# A nanobody against tRNA-2-methylthio-N(6)-dimethylallyladenosine synthase

Target sequence, from the Bacillales enzyme: MKDNVPMDVKKERLARLNALVNEISAKKNLDYQDQIVEVLVEGESKKNPEVLAGRTRTNRLVNFKAPKSLIGKIVFVKVTEAKTWSLTGELVEMAEVKGL

Starting nanobody: QVQLQESGGGLVQSGGSLRLSCAASRNISNFLMMGWYRQAPGNQRELVASIASDGGTNYVDSVKGRFTISRDIAENTVYLQMNSLNPEDTAVYYCKGFLPSGPTVNPYWGKGTQVTVSS

Predicted complex (target, then binder):
């Protein structure tokens, strides 16, 4: 018998939990800004077929432009933008390295 | 402190061979990938060959069949055997490695070794 909480209070508690989860996710993703991550390439992005999507070992979603031949492979991606629920980056192993 | 040190560069005649070595200050089995890059004057640095932690190798088309990347875990060294050299192979050759750092990966570069192929 746990359902003695009014529905408007249940909705408010859920909204507060979701806001906290979003804030924690966004904060953790900021730690990846300008860092290189190892990504298992899973497939094409839903919004842009030239963009591949993959996951880090910590299960972070990473989007980056790369050839479709890399699907199923492990690559290195430099994170250029950390969003609340995803990372955007550039392929490092296939990218040219300028000046040293 | 992670250090990569290349050696084995020099002057060689066209058609000749050189073997480059990259000695690491860390156990090379801990690198997710190691590889060789080169930079000719006026050009961007480009990948030549790489070797993954599982021993899998990759080569750019211009060196396939002529160059071989390998490693000796006991000597903590990665090699690039370069055969049938031509003047277009003239460049500074750099060793690179990727080490995990928690949830991310850090790249490390050597200082480079000059390879000069005369006609």
């Amino acid at each position: 018998m746990k359902d003695n909480v009014p529905m408007d209070v249940k909705k408010e508690r859920l909204a507060r939990l979701n806001a906290l989860v979003n804030e924690i996710s966004a904060k953790k993703n900021l730690d990846y800004q300008d860092q290189i991550v190892e990504v298992l390439v899973e497939g094409e992005s839903k919004k842009n077929p030239e963009v591949l999507a993959g996951r880090t070992r910590t299960n972070r979603l990473v989007n980056f432009k790369a050839p479709k031949s890399l699907i199923g492979k492990i690559v290195f991606v430099k994170v250029t933008e950390a969003k609340t629920w995803s990372l955007t980056g550039e392929l490092v192993e296939m990218a040219e390295v300028k000046g040293l | 402190q992670v250090q990569l040190q290349e050696s084995g560069g020099g002057l060689v005649q066209s058609g000749g061979s050189l073997r480059l070595s990259c000695a690491a200050s860390r156990n090379i089995s801990n690198f997710l990938m190691m590889g060789w890059y080169r930079q000719a004057p006026g050009n961007q640095r480009e990948l030549v060959a790489s070797i993954a932690s599982d021993g899998g190798t990759n080569y750019v088309d211009s060196v396939k069949g002529r160059f071989t990347i390998s490693r000796d875990i006991a000597e903590n060294t990665v090699y690039l055997q370069m055969n049938s050299l031509n003047p277009e192979d003239t460049a500074v050759y750099y060793c690179k490695g990727f080490l995990p750092s928690g949830p991310t990966v850090n790249p490390y570069w050597g200082k480079g070794t000059q390879v000069t192929v005369s006609s």

The site centered on the target's strand residues Gln35, Ile36 and Phe76, flanked by helical Tyr32 and a loop running on from Val92. Both chains are numbered sequentially, without an antibody scheme. All structures and binding outcomes here were predicted, not measured.

## The Phe76 patch and the strand edge

Round 1 made Met33→Thr/Phe98→Leu in the nanobody's CDR1 and CDR3. Both old residues lay against target Phe76, and Phe98 also met Val92. Predicted binding was stronger, and both replacements were kept. The pose shifted, and each new side chain touched target Phe76 and Met94. Binder Tyr37 reached target Met94, Leu47 reached Glu93, and Ser50 hydrogen-bonded to the Ala95 backbone. The smaller pair probably made room for the target's loop.

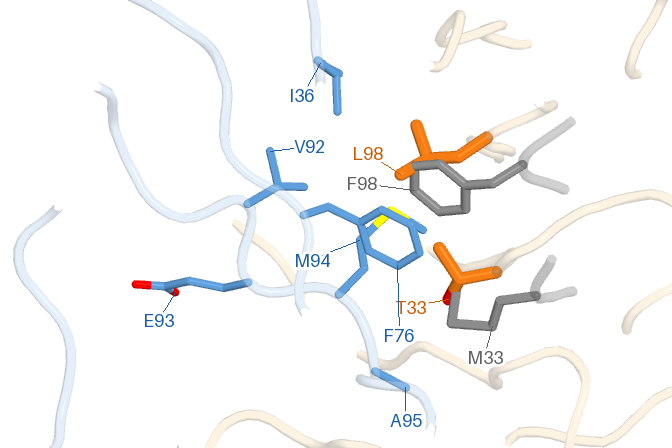
Met33→Thr/Phe98→Leu near target Phe76 and Met94, with old side chains gray, new ones orange and target residues blue. These views use one predicted model apiece and draw its polar contacts as dashes; the description keeps to bonds found in a majority of the models.

Round 2 tried Leu32→Val/Pro103→Leu/Val105→Phe/Asn106→Ser. The old residues met target Phe76, Tyr32, Ile36 and, faintly, Gln35, respectively, with Val105 making a backbone-to-backbone hydrogen bond. The set was computed to be highly unfavorable. No reliable pose emerged; phenylalanine may have been too bulky to allow that backbone pairing.

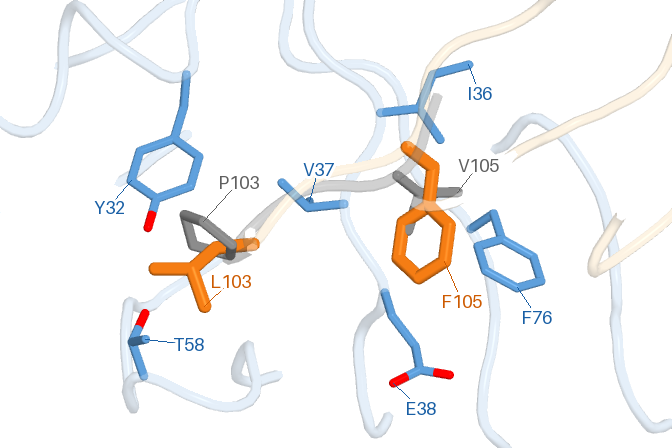
Pro103→Leu/Val105→Phe near target Tyr32, Ile36 and Phe76.

## The Ala95 loop and the CDR3 contacts

In round 3, Met34→Tyr/Gly56→Leu replaced residues that grazed target Met94 and Ala95, respectively. It underperformed in silico. Tyr34 found no steady partner and Leu56 only brushed target Glu96, while binder Ala52 and Asn58 lost their contacts with the loop. The added bulk perhaps disturbed its fit.

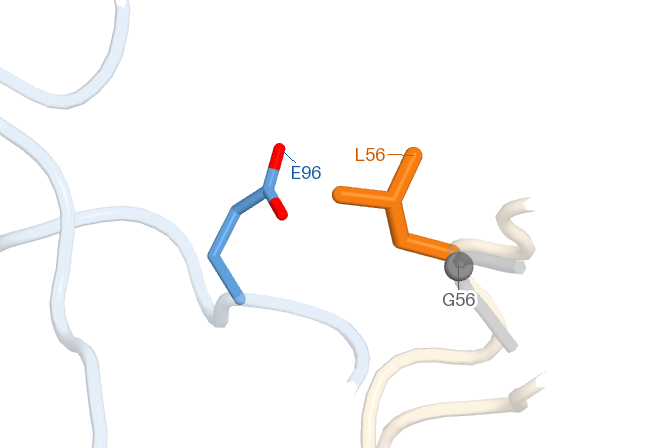
Gly56→Leu beside target Glu96.

Round 4 introduced Ser50→Leu/Val105→Ile. Ser50, in CDR2, lay against target Met94 and bonded to Ala95, while Val105 paired with Ile36. Predicted binding was much weaker. The complex could not be placed with confidence, but leucine lacks serine's hydroxyl, and either larger side chain could have caused crowding.

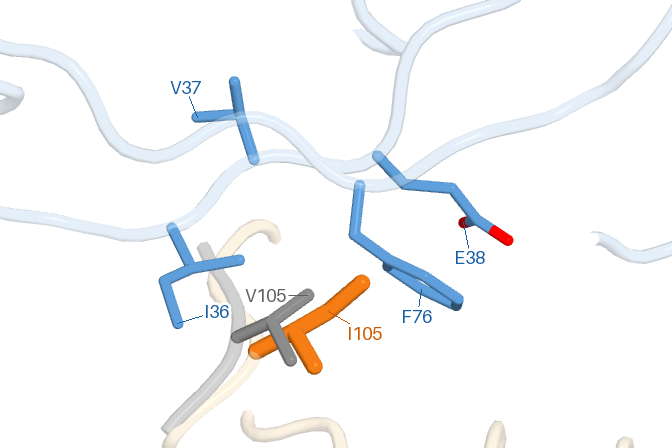
Val105→Ile, overlaid on the earlier pose, near target Ile36 and Phe76.

Round 5 brought Gly56→Ser/Pro103→Asp/Asn106→Ser/Pro107→Met. The prolines rested on target Tyr32 and Ile36, while Gly56 skimmed Ala95 and Asn106 skimmed Gln35. The combination was predicted to be strongly deleterious. Asp103 hydrogen-bonded to target Tyr32 and Met107 retained Ile36, but the pose moved. Binder Tyr37 gained a hydrogen bond and Lys96 a salt bridge to target Glu93, while Thr33 and Tyr37 left Met94. Polar contacts were apparently a poor exchange for packing around the methionine.

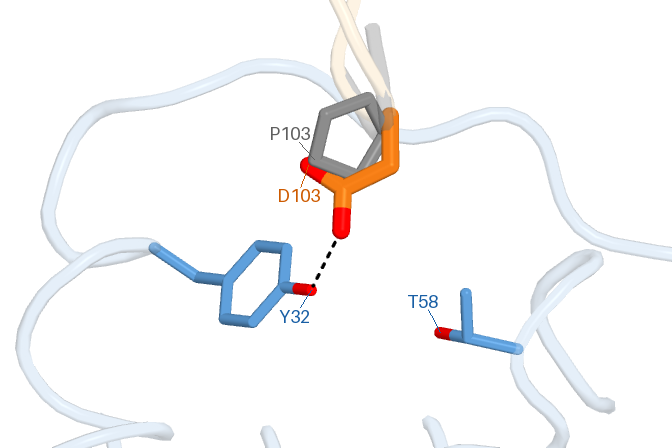
Pro103→Asp near target Tyr32 and Thr58.

Gly35→Ser/Ala52→Phe/Ser53→Val/Thr104→Tyr followed in round 6. Gly35 and Ser53 lightly touched target Met94 and Val97, Ala52 sat on Ala95, and Thr104 on Tyr32 and Gln35. This was computed to be unfavorable. Ser35 bonded to target Glu93, Phe52 covered Met94 through Glu96, and Tyr104 bonded to the Asp31 backbone. However, the pose shifted and binder Thr33 and Tyr37 again lost target Met94, which may have outweighed those gains.

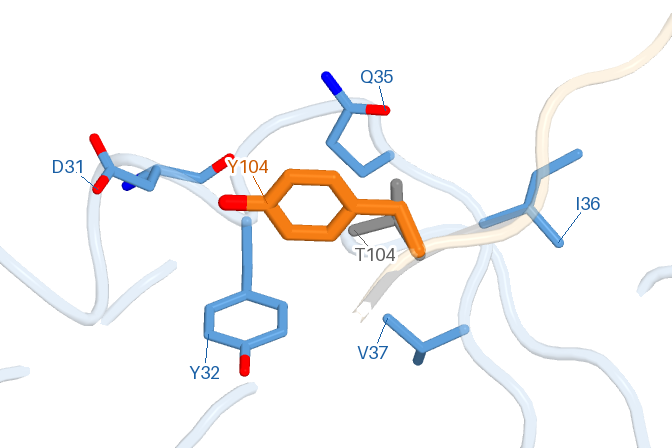
Thr104→Tyr near target Asp31, Tyr32 and Gln35.

Round 7 tested Ala52→Leu/Pro100→Gly/Val105→Thr/Pro107→Ser. Ala52 touched target Ala95, Val105 and Pro107 touched Ile36, and Pro100 had no consistent partner. The variant greatly underperformed in silico, leaving no dependable pose. Removing two prolines may have loosened CDR3, and threonine brought a hydroxyl to a nonpolar contact.

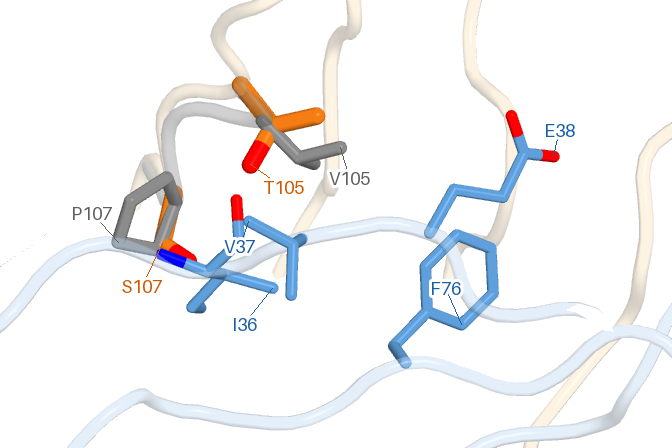
Val105→Thr/Pro107→Ser, overlaid on the earlier pose, near target Ile36.

Round 8, Ser50→Asp/Val105→Ile, returned to the residues bonded to the backbones of target Ala95 and Ile36. Predicted binding was far weaker, and the round 1 variant remained the best design so far. The pose was uncertain. Burying a charge beside target Met94 could be costly, though the isoleucine shared with round 4 was equally suspect.

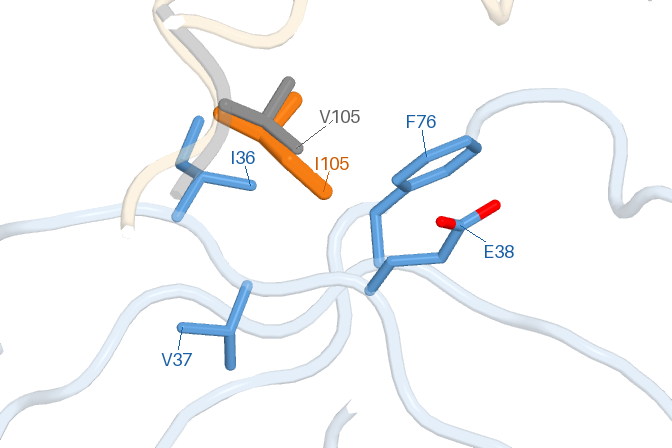
Val105→Ile, overlaid on the earlier pose, near target Ile36, Val37 and Phe76.

In round 9, Thr33→Ile/Pro103→Val changed one residue touching target Phe76 and Met94 and another touching Tyr32. The pair was predicted to be deleterious. Ile33 additionally reached target Ala95 and Val103 reached Thr58, but binder Ser50 and Asp54 lost their hydrogen bonds to the loop's backbone. The larger isoleucine may have nudged the loop away from CDR2.

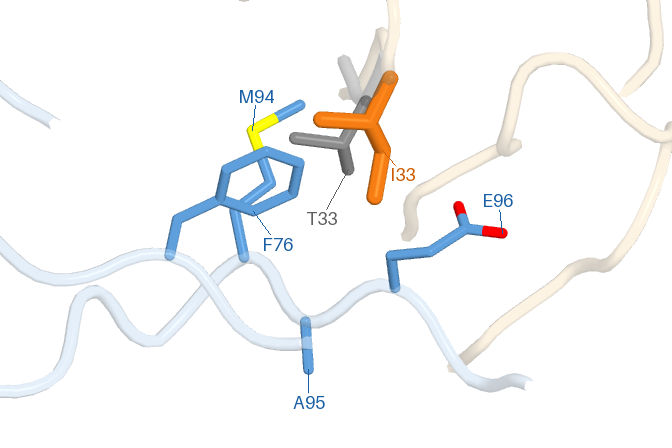
Thr33→Ile near target Phe76, Met94 and Ala95.

Round 10 made Ser53→Asn/Asp54→Tyr. Ser53 grazed target Val97, while Asp54 lay against it and bonded to the Lys98 backbone. Predicted binding weakened. Both new residues stayed near Val97, but the hydrogen bond disappeared, as did binder Ala52's contact with target Ala95. The aromatic ring seemingly offered too little in return.

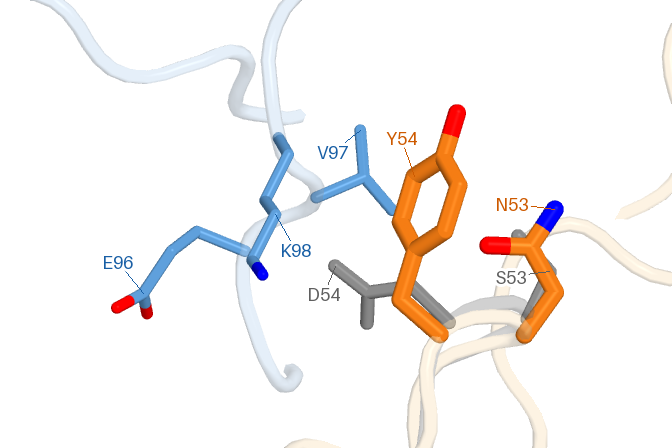
Ser53→Asn/Asp54→Tyr near target Val97 and Lys98.

## Around Ile36 and Tyr32

Round 11 tried Leu32→Pro/Pro107→Glu, at residues resting on target Phe76 and Ile36, respectively. The variant outperformed in silico and became the best design so far. Both positions kept their partners, and binder Val105 added contacts with target Val37 and Phe76, although Asn58 lost its bond to the Glu93 backbone. Proline may have stiffened CDR1, or the change at 107 may have let CDR3 settle against the strand.

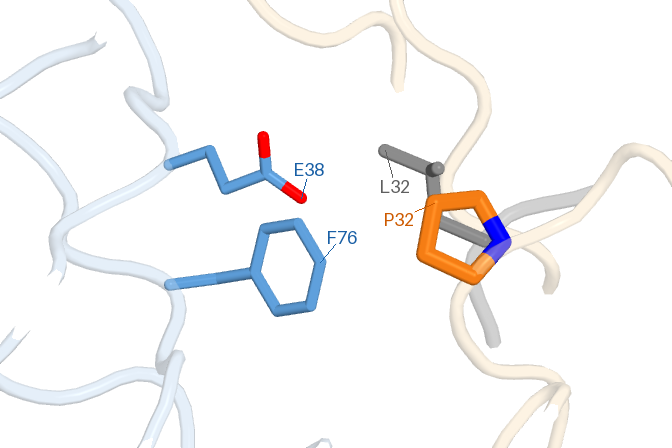
Leu32→Pro near target Glu38 and Phe76.

Round 12 introduced Asp54→Glu/Asn58→Leu/Pro103→Asn/Thr104→Ile. Asp54 contacted target Val97 and Lys98, Asn58 touched Ala95, and the CDR3 pair lay on Tyr32, with Thr104 also on Gln35. The set was predicted to be beneficial, and all four were carried forward. Leu58 extended to target Met94, Asn103 added Thr58, Ile104 kept threonine's partners, and Tyr37 bonded to the Glu93 backbone. Binder Glu54 and Ala52 now only brushed the loop. More nonpolar cover for Met94 and Tyr32 plausibly helped, though no replacement was isolated.

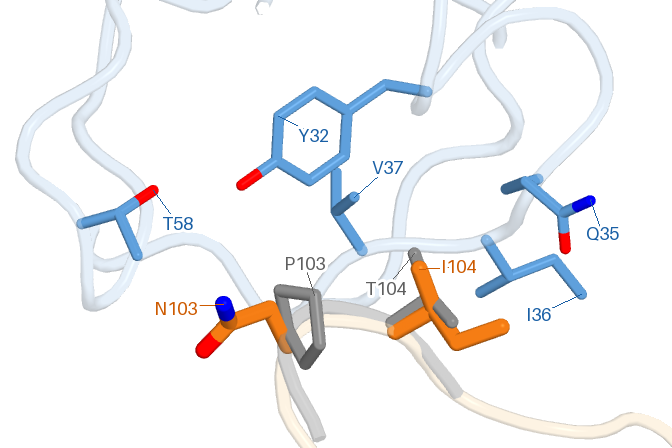
Pro103→Asn/Thr104→Ile near target Tyr32, Gln35 and Thr58.

## Packing at Phe76 and Met94

In round 13, Pro32→Leu/Val105→Ile changed two residues touching target Phe76, with Val105 also against Ile36 and Val37. The result was computed to be very unfavorable, with no trustworthy pose. Since earlier designs accommodated binder Leu32, isoleucine's extra carbon was the likelier cause.

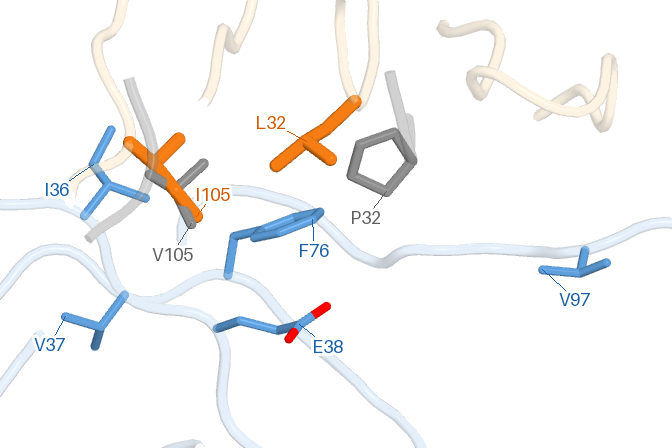
Pro32→Leu/Val105→Ile near target Ile36, Val37 and Phe76.

Round 14 tested Ala52→Phe/Thr57→Ala. Both old residues skimmed target Ala95, and Ala52 also grazed Glu96. Predicted binding fell sharply. Phe52 spread across target Met94 through Val97, but binder Thr33 lost Met94 and its hydrogen bond to the Ala95 backbone, touching Glu93 instead. The ring probably displaced the loop.

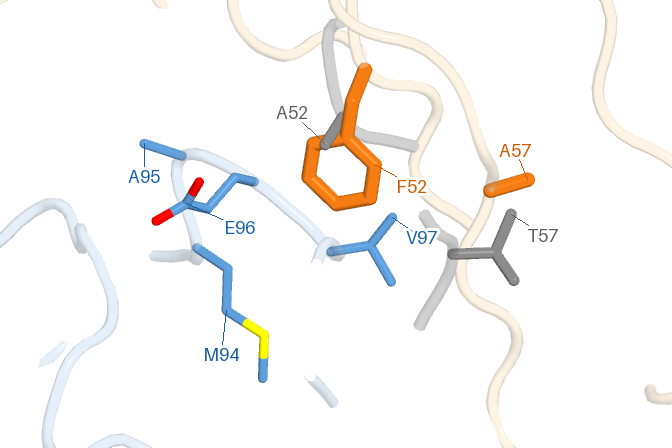
Ala52→Phe/Thr57→Ala along target Met94 through Val97.

Round 15 combined Ala52→Phe/Leu98→Val, altering the same light loop contact and a leucine seated on target Phe76 and Met94. It underperformed by a wide margin in silico. There was no reliable pose to inspect, but valine's shorter reach may have compounded crowding by the ring.

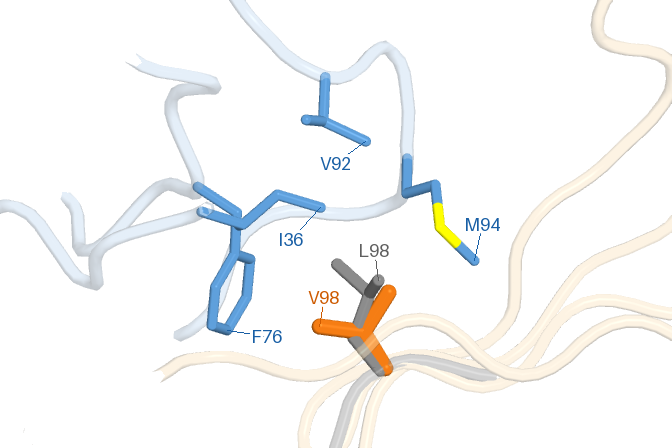
Leu98→Val, overlaid on the earlier pose, near target Phe76 and Met94.

Round 16 made Pro32→Leu/Val105→Thr, at the proline on target Phe76 and the valine paired with Ile36. It was predicted to be highly deleterious, and the pose was unresolved. Threonine is close to valine in shape, which suggested that polarity was the problem.

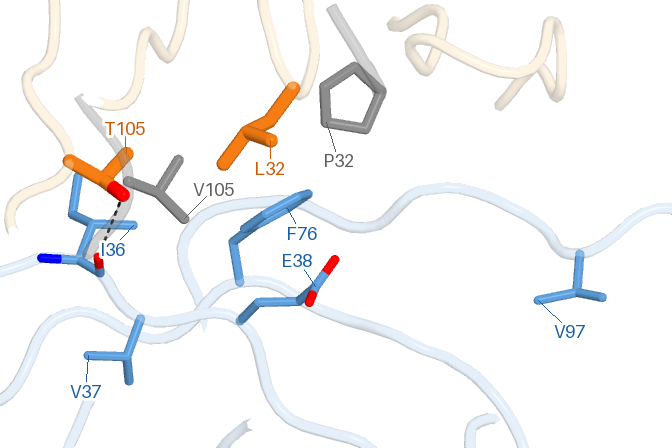
Pro32→Leu/Val105→Thr near target Ile36, Val37 and Phe76.

## The whole interface

The best design overall came from round 12, and its predicted binding was far stronger than that of the start. It carried Leu32→Pro/Met33→Thr/Asp54→Glu/Asn58→Leu/Phe98→Leu/Pro103→Asn/Thr104→Ile/Pro107→Glu, and its interface was modelled with confidence.

Final sequence: QVQLQESGGGLVQSGGSLRLSCAASRNISNFPTMGWYRQAPGNQRELVASIASEGGTLYVDSVKGRFTISRDIAENTVYLQMNSLNPEDTAVYYCKGLLPSGNIVNEYWGKGTQVTVSS

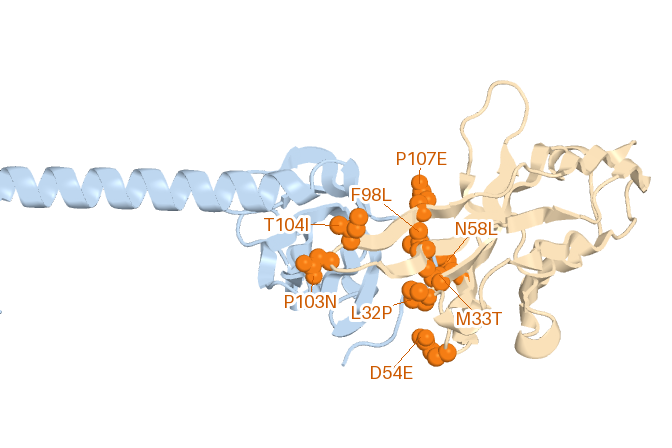
The final complex, with the target pale blue, the binder pale orange and side chains that differ from the start as orange spheres.

The predictions favor a binder that holds both the target's strand edge and its loop. At the strand, binder Val105 paired with the Ile36 backbone and touched Val37 and Phe76. A small nonpolar side chain appears best here: every variant with phenylalanine, isoleucine or threonine had much weaker predicted binding, although each carried other replacements too. Alongside it, binder Asn103 and Ile104 covered target Tyr32, and Glu107 lay on Ile36.

Around target Phe76 and Met94, the predictions favor compact or aliphatic side chains, as in binder Pro32, Thr33, Leu58 and Leu98, with framework Tyr37 and Leu47 supporting the loop. Small hydroxyl-bearing residues at binder positions 33 and 50 suit the target's Ala95 backbone. The predictions disfavor combinations that put bulk at binder position 52, or that gain contacts at the rim by giving up packing around target Met94.